Mutations in a nanobody designed against an ASCH domain protein

The target was an ASCH domain-containing protein from Stappia indica.

Target sequence: MQLPDLALSVRQPWAWAIIHAGKDIENRSWQAINRGLLMRGRVCVHAAKGMTRSEYEDAADFMASIGVECPPPAELLRGGIIGVVDVVDVVDVVKQHESPWFFGPRGLVLESARAVPFVPAVGALGYFRWSPGDASIVPAPAKWMRPASNSQEQGGLL

Starting nanobody, numbered sequentially along the chain: QVQLQESGGGLVQAGGSLRLSCAASGRTDDIRIMGWFRQAPGKEREFVTAISRSGDIINYADSVKGRFTISRDNAKNTAYLQMNSLKPEDTAVYYCAGGKKSRARTEEEFDYWGQGTQVTVSS

Predicted complex (target, then binder):
């Protein structure tokens, strides 16, 4: 499989939503857009390694409000490529845009998302050239991300 | 107990800018959403904008989109409202509000309220 050279890093669970839930807007600041997120084209979606509890809870609550079931936090892949998407436009809050995923102030309009097998990769700001890394760059789930353990759950298995 | 204290209101000419601040104190770990409402004389209090704790989810009333920007600094338990391109119609008392949910737009969805700060936009 031939993947695009460029990637865009997106924090979970929003990265999952782009690939699996029809999220068609990636919200960005004025500053990020002005610094060079103006290109259009097909890019890899890189799931960032970081995710705070508040980021997860806010996103999951929002997704529930529009009928999307967000996966448990430990099931969200982080620290690598999870799919590909077309960036087709840039919008802002003064343009009418009717996606429930658009919060602004600016957004990248996304189409044709497709999942790919996970490839560990180090992320960077903006559009970046990525290369495969080894599994050591993939973060382990934080304590808050794991379900309560018991004798039937082997969180350390594998 | 949560307390919200607004600051930054005042008189400004049309086309001008103001920045409001809302500092939260007390049991702030319960505050997930922070936002602003406003009430013009003789009108009901209306939603202006709100921002989730993560900062990822932001809502604006249509009347302020593109002119107002909400942000928050969780380390300081403070929300900010940058108001640009102000119009006489923006004249109101602005109230900071806080809530336990990650999204809210109606007064009933917010649990904590400030005393309000006056913003007056002269023509």
């Amino acid at each position: 499989m031939q993947l695009p050279d460029l990637a865009l890093s997106v924090r979970q669970p929003w990265a999952w939503a782009i690939i699996h839930a029809g999220k068609d807007i990636e919200n960005r600041s004025w500053q990020a857009i002005n610094r060079g997120l103006l290109m259009r084209g097909r890019v890899c979606v890189h799931a960032a390694k970081g995710m705070t509890r508040s980021e997860y809870e806010d996103a999951a609550d929002f997704m529930a409000s529009i009928g999307v079931e967000c996966p448990p936090p430990a099931e969200l892949l982080r620290g690598g490529i999870i799919g590909v998407v077309d960036v087709v436009d840039v919008v802002d809050v003064v343009k009418q845009h009717e996606s429930p995923w658009f919060f602004g102030p600016r957004g990248l309009v996304l189409e044709s998302a497709r999942a790919v097998p996970f490839v560990p990769a180090v992320g960077a700001l903006g559009y970046f050239r990525w290369s495969p890394g080894d599994a050591s760059i993939v973060p382990a789930p934080a304590k808050w991300m794991r379900p309560a353990s018991n004798s039937q759950e082997q969180g350390g298995l594998l | 107990q949560v307390q919200l204290q607004e600051s930054g209101g005042g008189l400004v000419q049309a086309g001008g800018s103001l920045r409001l601040s809302c500092a939260a104190s007390g049991r702030t770990d319960d505050i997930r959403i922070m936002g602003w409402f406003r009430q013009a004389p003789g009108k009901e209090r209306e939603f202006v904008t709100a921002i989730s704790r993560s900062g990822d989810i932001i809502n604006y009333a249509d009347s302020v989109k593109g002119r107002f920007t909400i942000s928050r600094d969780n380390a300081k338990n403070t929300a900010y409202l940058q108001m640009n391109s102000l119009k006489p119609e923006d004249t109101a008392v602005y109230y900071c509000a806080g809530g336990k949910k990650s999204r809210a737009r109606t007064e009933e969805e917010f649990d904590y309220w400030g005393q309000g700060t006056q913003v007056t936009v002269s023509s």

All structures and binding effects described here were predicted computationally, and none was measured.

Round 1 tested K101R/A104G in CDR3, and the predicted binding outlook was neutral. Neither Lys101 nor Ala104 had made steady contact with the target. Arg101 formed a salt bridge with target Asp61, while Gly104 stayed out of contact and binder Ser102 lost its hydrogen bond to Asp61. The gain and loss may have cancelled, and the starting design remained the baseline.

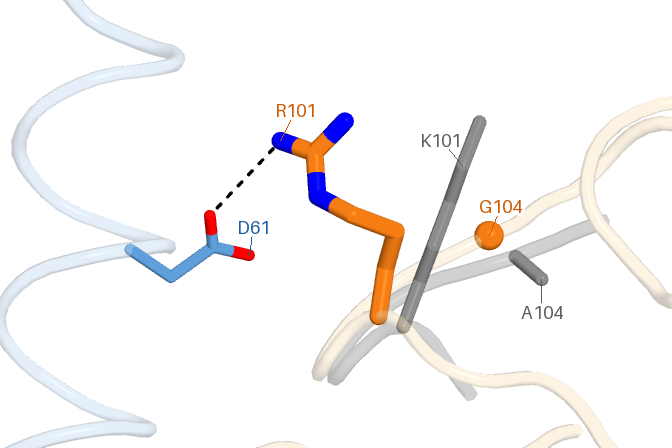
K101R/A104G with target Asp61, showing old side chains in gray, new ones in orange and target residues in blue. The close-ups each come from a single predicted structure, whose polar contacts are dashed; the text counts only contacts that most of the models share.

In round 2, K101R alone was predicted to make the binder hold the target more tightly. Arg101 again paired with target Asp61, and Arg32 in CDR1 gained a salt bridge with target Glu57. Arginine's broad, positively charged tip probably suited this acidic helix better than lysine did. Comparison with round 1 suggested that A104G had offset the benefit, perhaps by loosening the loop. K101R entered the baseline.

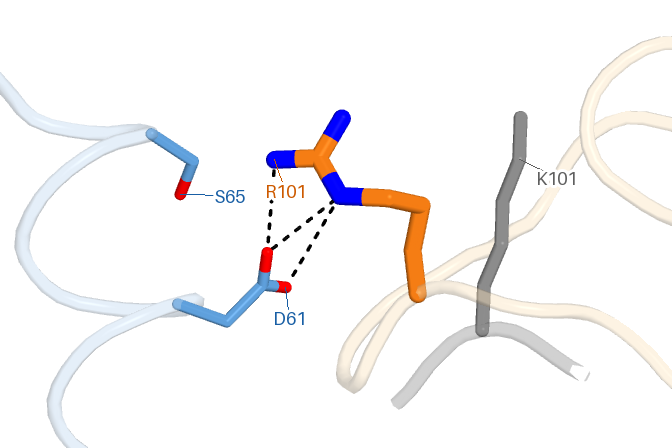
K101R with target Asp61 and Ser65.

Round 3 introduced S52Y in CDR2, which rendered the modelled binder far less sticky. Binder Ser52 had rested against target Asp58 and hydrogen-bonded to it, whereas the tyrosine variant could not be placed reliably on the target. Tyrosine also carries a hydroxyl, but its ring probably left no way to make the same short-range bond. The mutation was discarded.

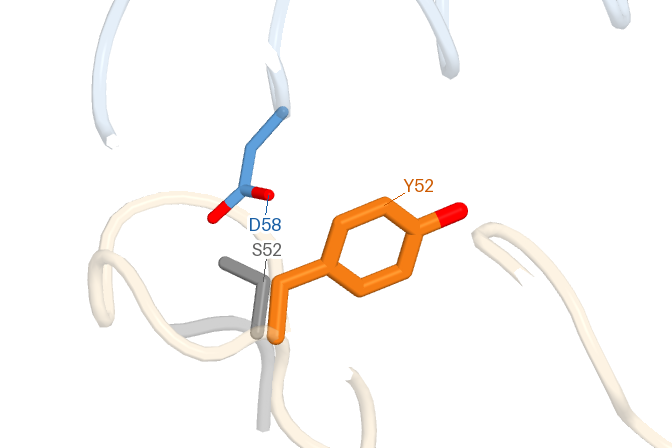
S52Y with target Asp58.

In round 4, S54R in CDR2 made the design bind much worse in the prediction. Binder Ser54 had nestled against target Ser54, Glu55 and Asp58, hydrogen-bonding to Asp58 through both side chain and backbone. With arginine, no dependable binding arrangement emerged. A positive charge might be expected to suit these acidic neighbours, so lack of room was the likelier problem. The baseline kept serine.

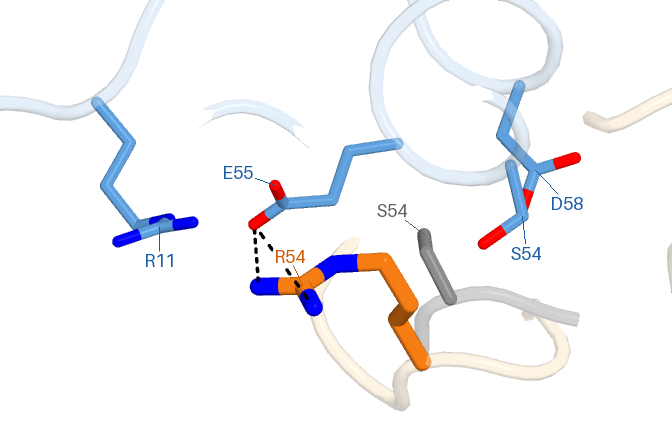
S54R with target Arg11, Ser54, Glu55 and Asp58.

Round 5 combined S52V/D56F in CDR2, which likely made the design a far looser binder than the baseline. Valine lacked the hydroxyl that Ser52 offered to target Asp58. Binder Asp56 had touched and hydrogen-bonded to target Trp14 while lying close to the like-charged Glu55, and phenylalanine removed both that repulsion and the capacity for that bond. The modelled complex was too uncertain to show which mutation mattered more, and neither was kept.

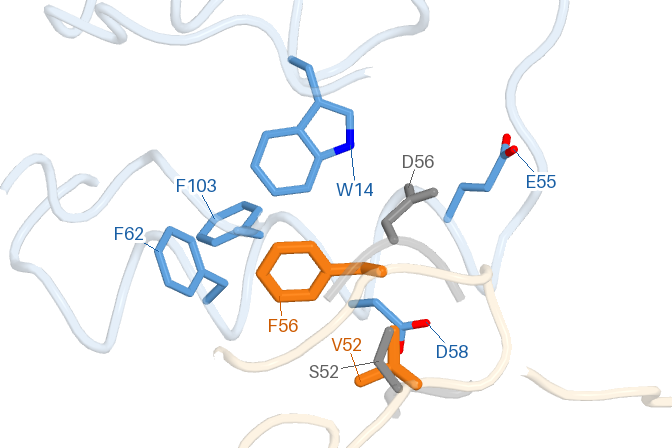
S52V/D56F with target Trp14, Glu55, Asp58, Phe62 and Phe103.

In round 6, the I57L/S102P mutant looked like a step backward in predicted binding. Leu57 in CDR2 retained isoleucine's contacts with target Trp14, Asp58, Phe62 and Phe103. In the baseline, Ser102 had hydrogen-bonded to target Asp61 and to the backbone of Asp58 and Phe62, but Pro102 only grazed Asp58 and Asp61. Elsewhere in the binder, Arg32 traded a salt bridge with Glu57 for one with Asp61, Ser52 lost its packing against Asp58, and Arg53 lost its backbone hydrogen bond to it. Proline, which cannot donate hydrogen bonds and made little contact in their place, was the more plausible cause, although it was not tested alone. Both mutations were dropped.

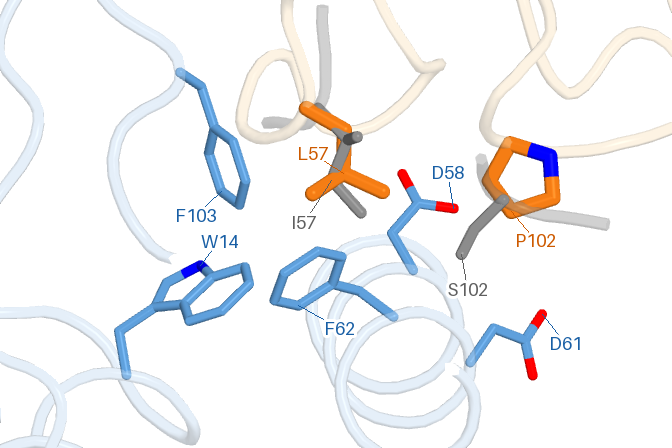
I57L/S102P with target Trp14, Asp58, Asp61, Phe62 and Phe103.

Round 7 tested S102E, for which the predicted outlook was strongly negative. The variant had no well-defined position on the target. Glutamate replaced a hydrogen-bond donor with a negative charge where serine had touched target Asp58 and Asp61, so repulsion was a reasonable explanation. The baseline was unchanged.

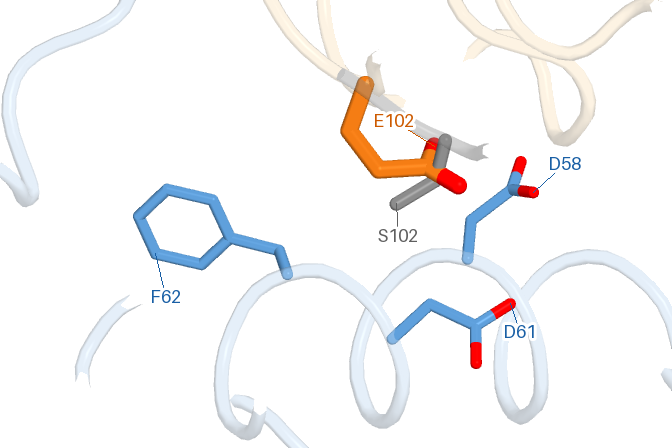
S102E with target Asp58, Asp61 and Phe62.

In round 8, S54T was predicted to make the binder hold the target much less tightly. Thr54 still touched target Ser54 and Glu55 but lost all of serine's interactions with Asp58. Binder Ser52 also lost contact with Asp58, and the backbone hydrogen bond from Arg53 disappeared. New salt bridges from Arg53 to target Glu57 and Asp58 did not compensate. A single added methyl group apparently sufficed to disrupt the close fit of CDR2 around Asp58, and the mutation was rejected.

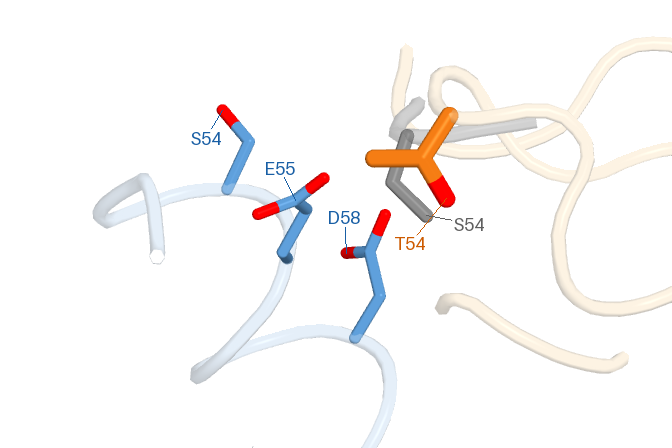
S54T with target Ser54, Glu55 and Asp58.

Round 9 introduced N59D/S102R, which rendered the modelled binder stickier toward the target. Binder position 59, in CDR2, made no lasting contact as either residue. Arg102 gave up serine's hydrogen bonds but lay against target Glu57 and Asp61 and formed a salt bridge with Glu57. The binder's other arginines changed partners: Arg103 gained a salt bridge with Asp61, Arg101 lost its own, and Arg32 lost those with Glu57 and Asp58. Positive charge at position 102 plausibly suited the acidic helix, but its effect could not be separated from that of N59D. Both mutations joined the baseline.

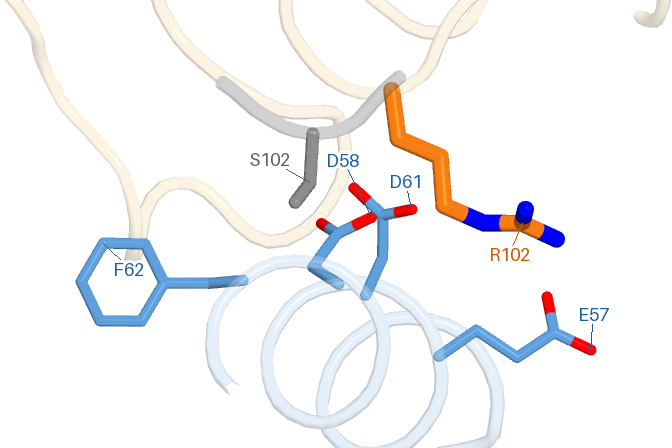
S102R with target Glu57, Asp58, Asp61 and Phe62.

In round 10, R53K in CDR2 made essentially no difference to predicted binding. Like arginine, Lys53 touched target Ser54 and hydrogen-bonded to Asp58 through its backbone. The swap preserved charge and left the main chain available, which probably explained the tolerance. Arg53 stayed in the baseline.

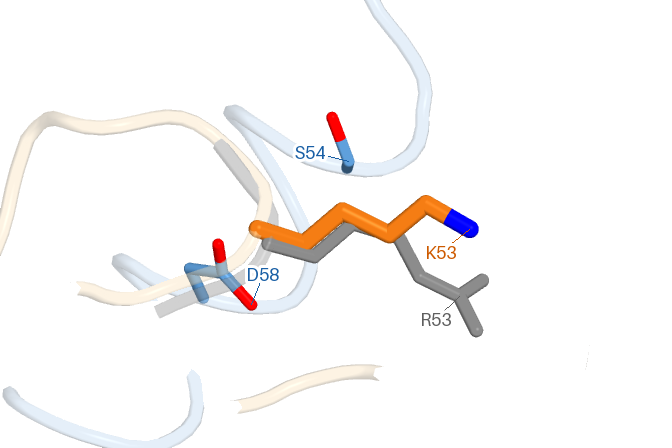
R53K with target Ser54 and Asp58.

Round 11 paired S52A/S54G, which likely made the design a much looser binder. Both binder serines had directed their hydroxyls at target Asp58, and without them the model found no convincing complex. Smaller residues were unlikely to cause crowding, so the result suggested that these positions needed polar bonding as well as small size, although glycine may also have made the loop more flexible. The pair was discarded.

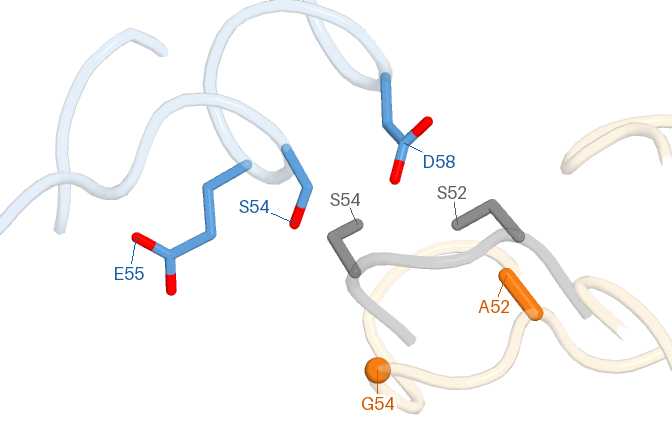
S52A/S54G with target Ser54, Glu55 and Asp58.

In round 12, the R103N mutant looked like a large step backward in computed binding. Arg103 in CDR3 had formed a salt bridge with target Asp61 and rested against Phe62. Asn103 made only a hydrogen bond to Asp61. The shorter, neutral side chain apparently could not replace arginine's combination of charge and reach toward the aromatic ring, so arginine was retained.

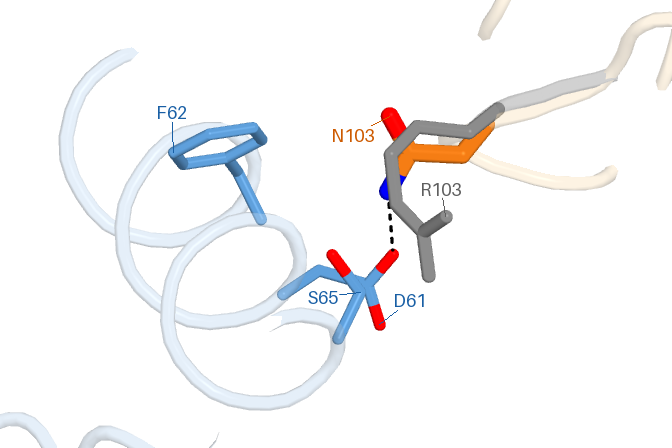
R103N with target Asp61, Phe62 and Ser65.

Round 13 tested S52D/G55L in CDR2, and the predicted outlook was strongly negative. No trustworthy binding mode was obtained. Aspartate put a negative charge where binder Ser52 had hydrogen-bonded to target Asp58. Binder Gly55 had made no steady contact, but leucine may have restricted the turn of the loop. Either could have contributed, and neither was carried forward.

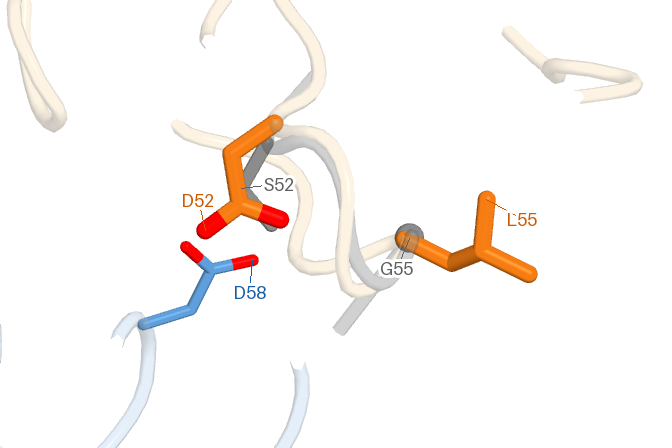
S52D/G55L laid onto the earlier design's pose, with target Asp58.

In round 14, I58V/R102Y was predicted to make the binder hold the target more tightly. Ile58 in CDR2 had only brushed target Phe103, whereas Val58 packed against it. Tyr102 gave up arginine's salt bridge with target Glu57, lay against Asp61 and Phe62, and hydrogen-bonded to Ser65. Binder Arg32 regained salt bridges with Asp58 and Asp61. Meanwhile, binder Ser52 lost its packing against Asp58, Ile57 no longer touched Trp14, and Arg103 lost its salt bridge with Asp61. Better packing against the target's phenylalanines and the restored Arg32 interactions may have outweighed these losses, although neither mutation could be credited alone. Both entered the baseline.

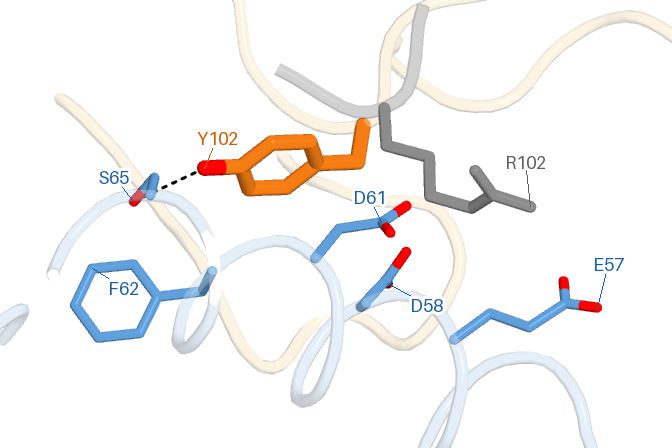
R102Y with target Glu57, Asp58, Asp61, Phe62 and Ser65.

Round 15 introduced R32E/Y102D, which rendered the modelled binder far less sticky. The variant could not be positioned with confidence. Glu32 reversed the charge that had paired with target Asp58 and Asp61, while Asp102 replaced the ring lying against Asp61 and Phe62 with another acid. Repulsion from the acidic helix was the likely explanation, in line with round 7, and both mutations were rejected.

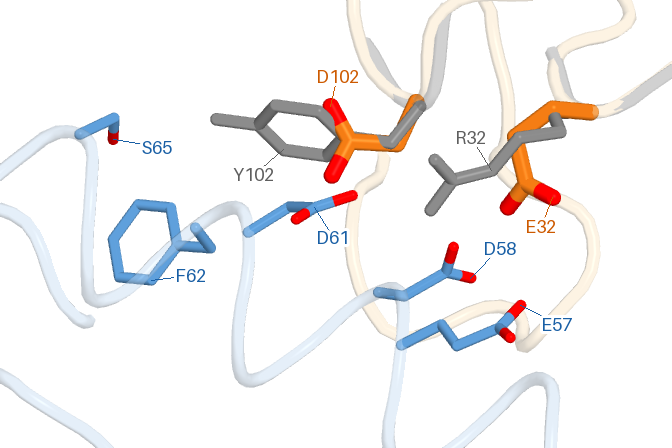
R32E/Y102D laid onto the earlier design's pose, with target Glu57, Asp58, Asp61, Phe62 and Ser65.

In round 16, R32E/D56L made the design bind much worse in the prediction. Again, no reliable complex emerged. Besides the charge reversal at binder position 32, leucine removed the carboxylate that had hydrogen-bonded to target Trp14. Relieving the repulsion between binder Asp56 and target Glu55 did not rescue the variant, but the effect of D56L itself remained unknown. The baseline was retained.

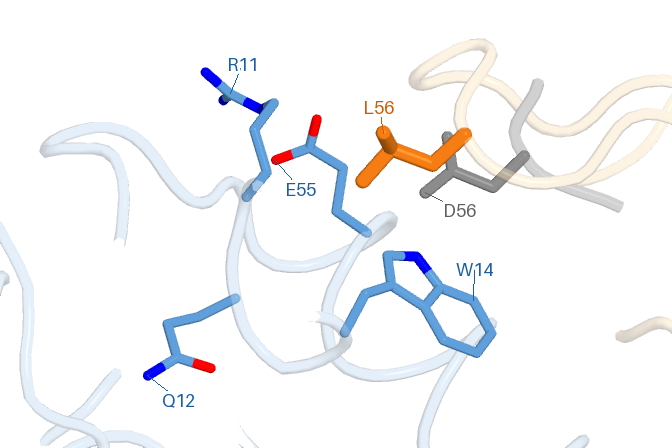
D56L with target Arg11, Gln12, Trp14 and Glu55.

The best design overall was the baseline from round 14, which differed from the start by I58V/N59D/K101R/S102Y. It was predicted to bind far better than the starting nanobody, and its interface was modelled with confidence.

Final sequence: QVQLQESGGGLVQAGGSLRLSCAASGRTDDIRIMGWFRQAPGKEREFVTAISRSGDIVDYADSVKGRFTISRDNAKNTAYLQMNSLKPEDTAVYYCAGGKRYRARTEEEFDYWGQGTQVTVSS

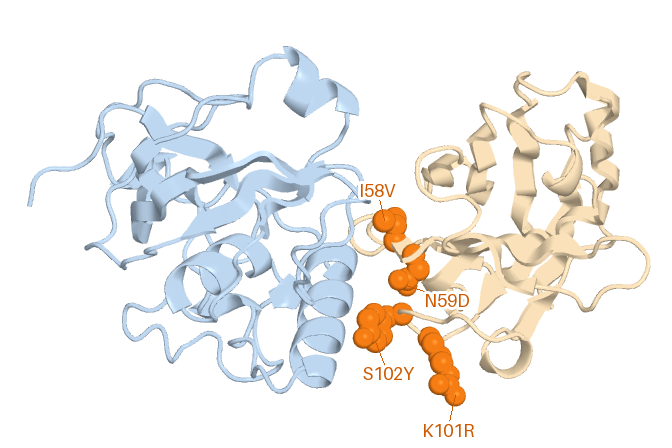
The final complex, with the target in pale blue, the binder in pale orange and side chains that differ from the start as orange spheres.

The predictions favored a binder that fitted closely around Asp58 on the target's acidic helix. This called for small hydrogen-bond donors at binder positions 52 and 54, where no variant matched serine, supported by the backbone of position 53, where arginine and lysine served about equally. Arg32 supplied positive charge to target Asp58 and Asp61. Arginine was also preferred to lysine at binder position 101 and to asparagine at 103, although neither Arg101 nor Arg103 kept a steady contact in the final model.

Beside the acidic patch, the predictions favored hydrophobic contact, with binder Ile57 against target Phe62 and Phe103, and Val58 against Phe103. Binder position 102 accepted serine, arginine or tyrosine, and the tyrosine of the best design combined packing against target Asp61 and Phe62 with a hydrogen bond to Ser65. Binder Asp56 hydrogen-bonded to target Trp14, although its importance was never isolated, and framework Lys65 touched target Val93. The changes to avoid, according to the predictions, were added bulk or lost hydroxyls at binder positions 52 and 54, acidic residues at 32, 52 or 102, and probably proline at 102.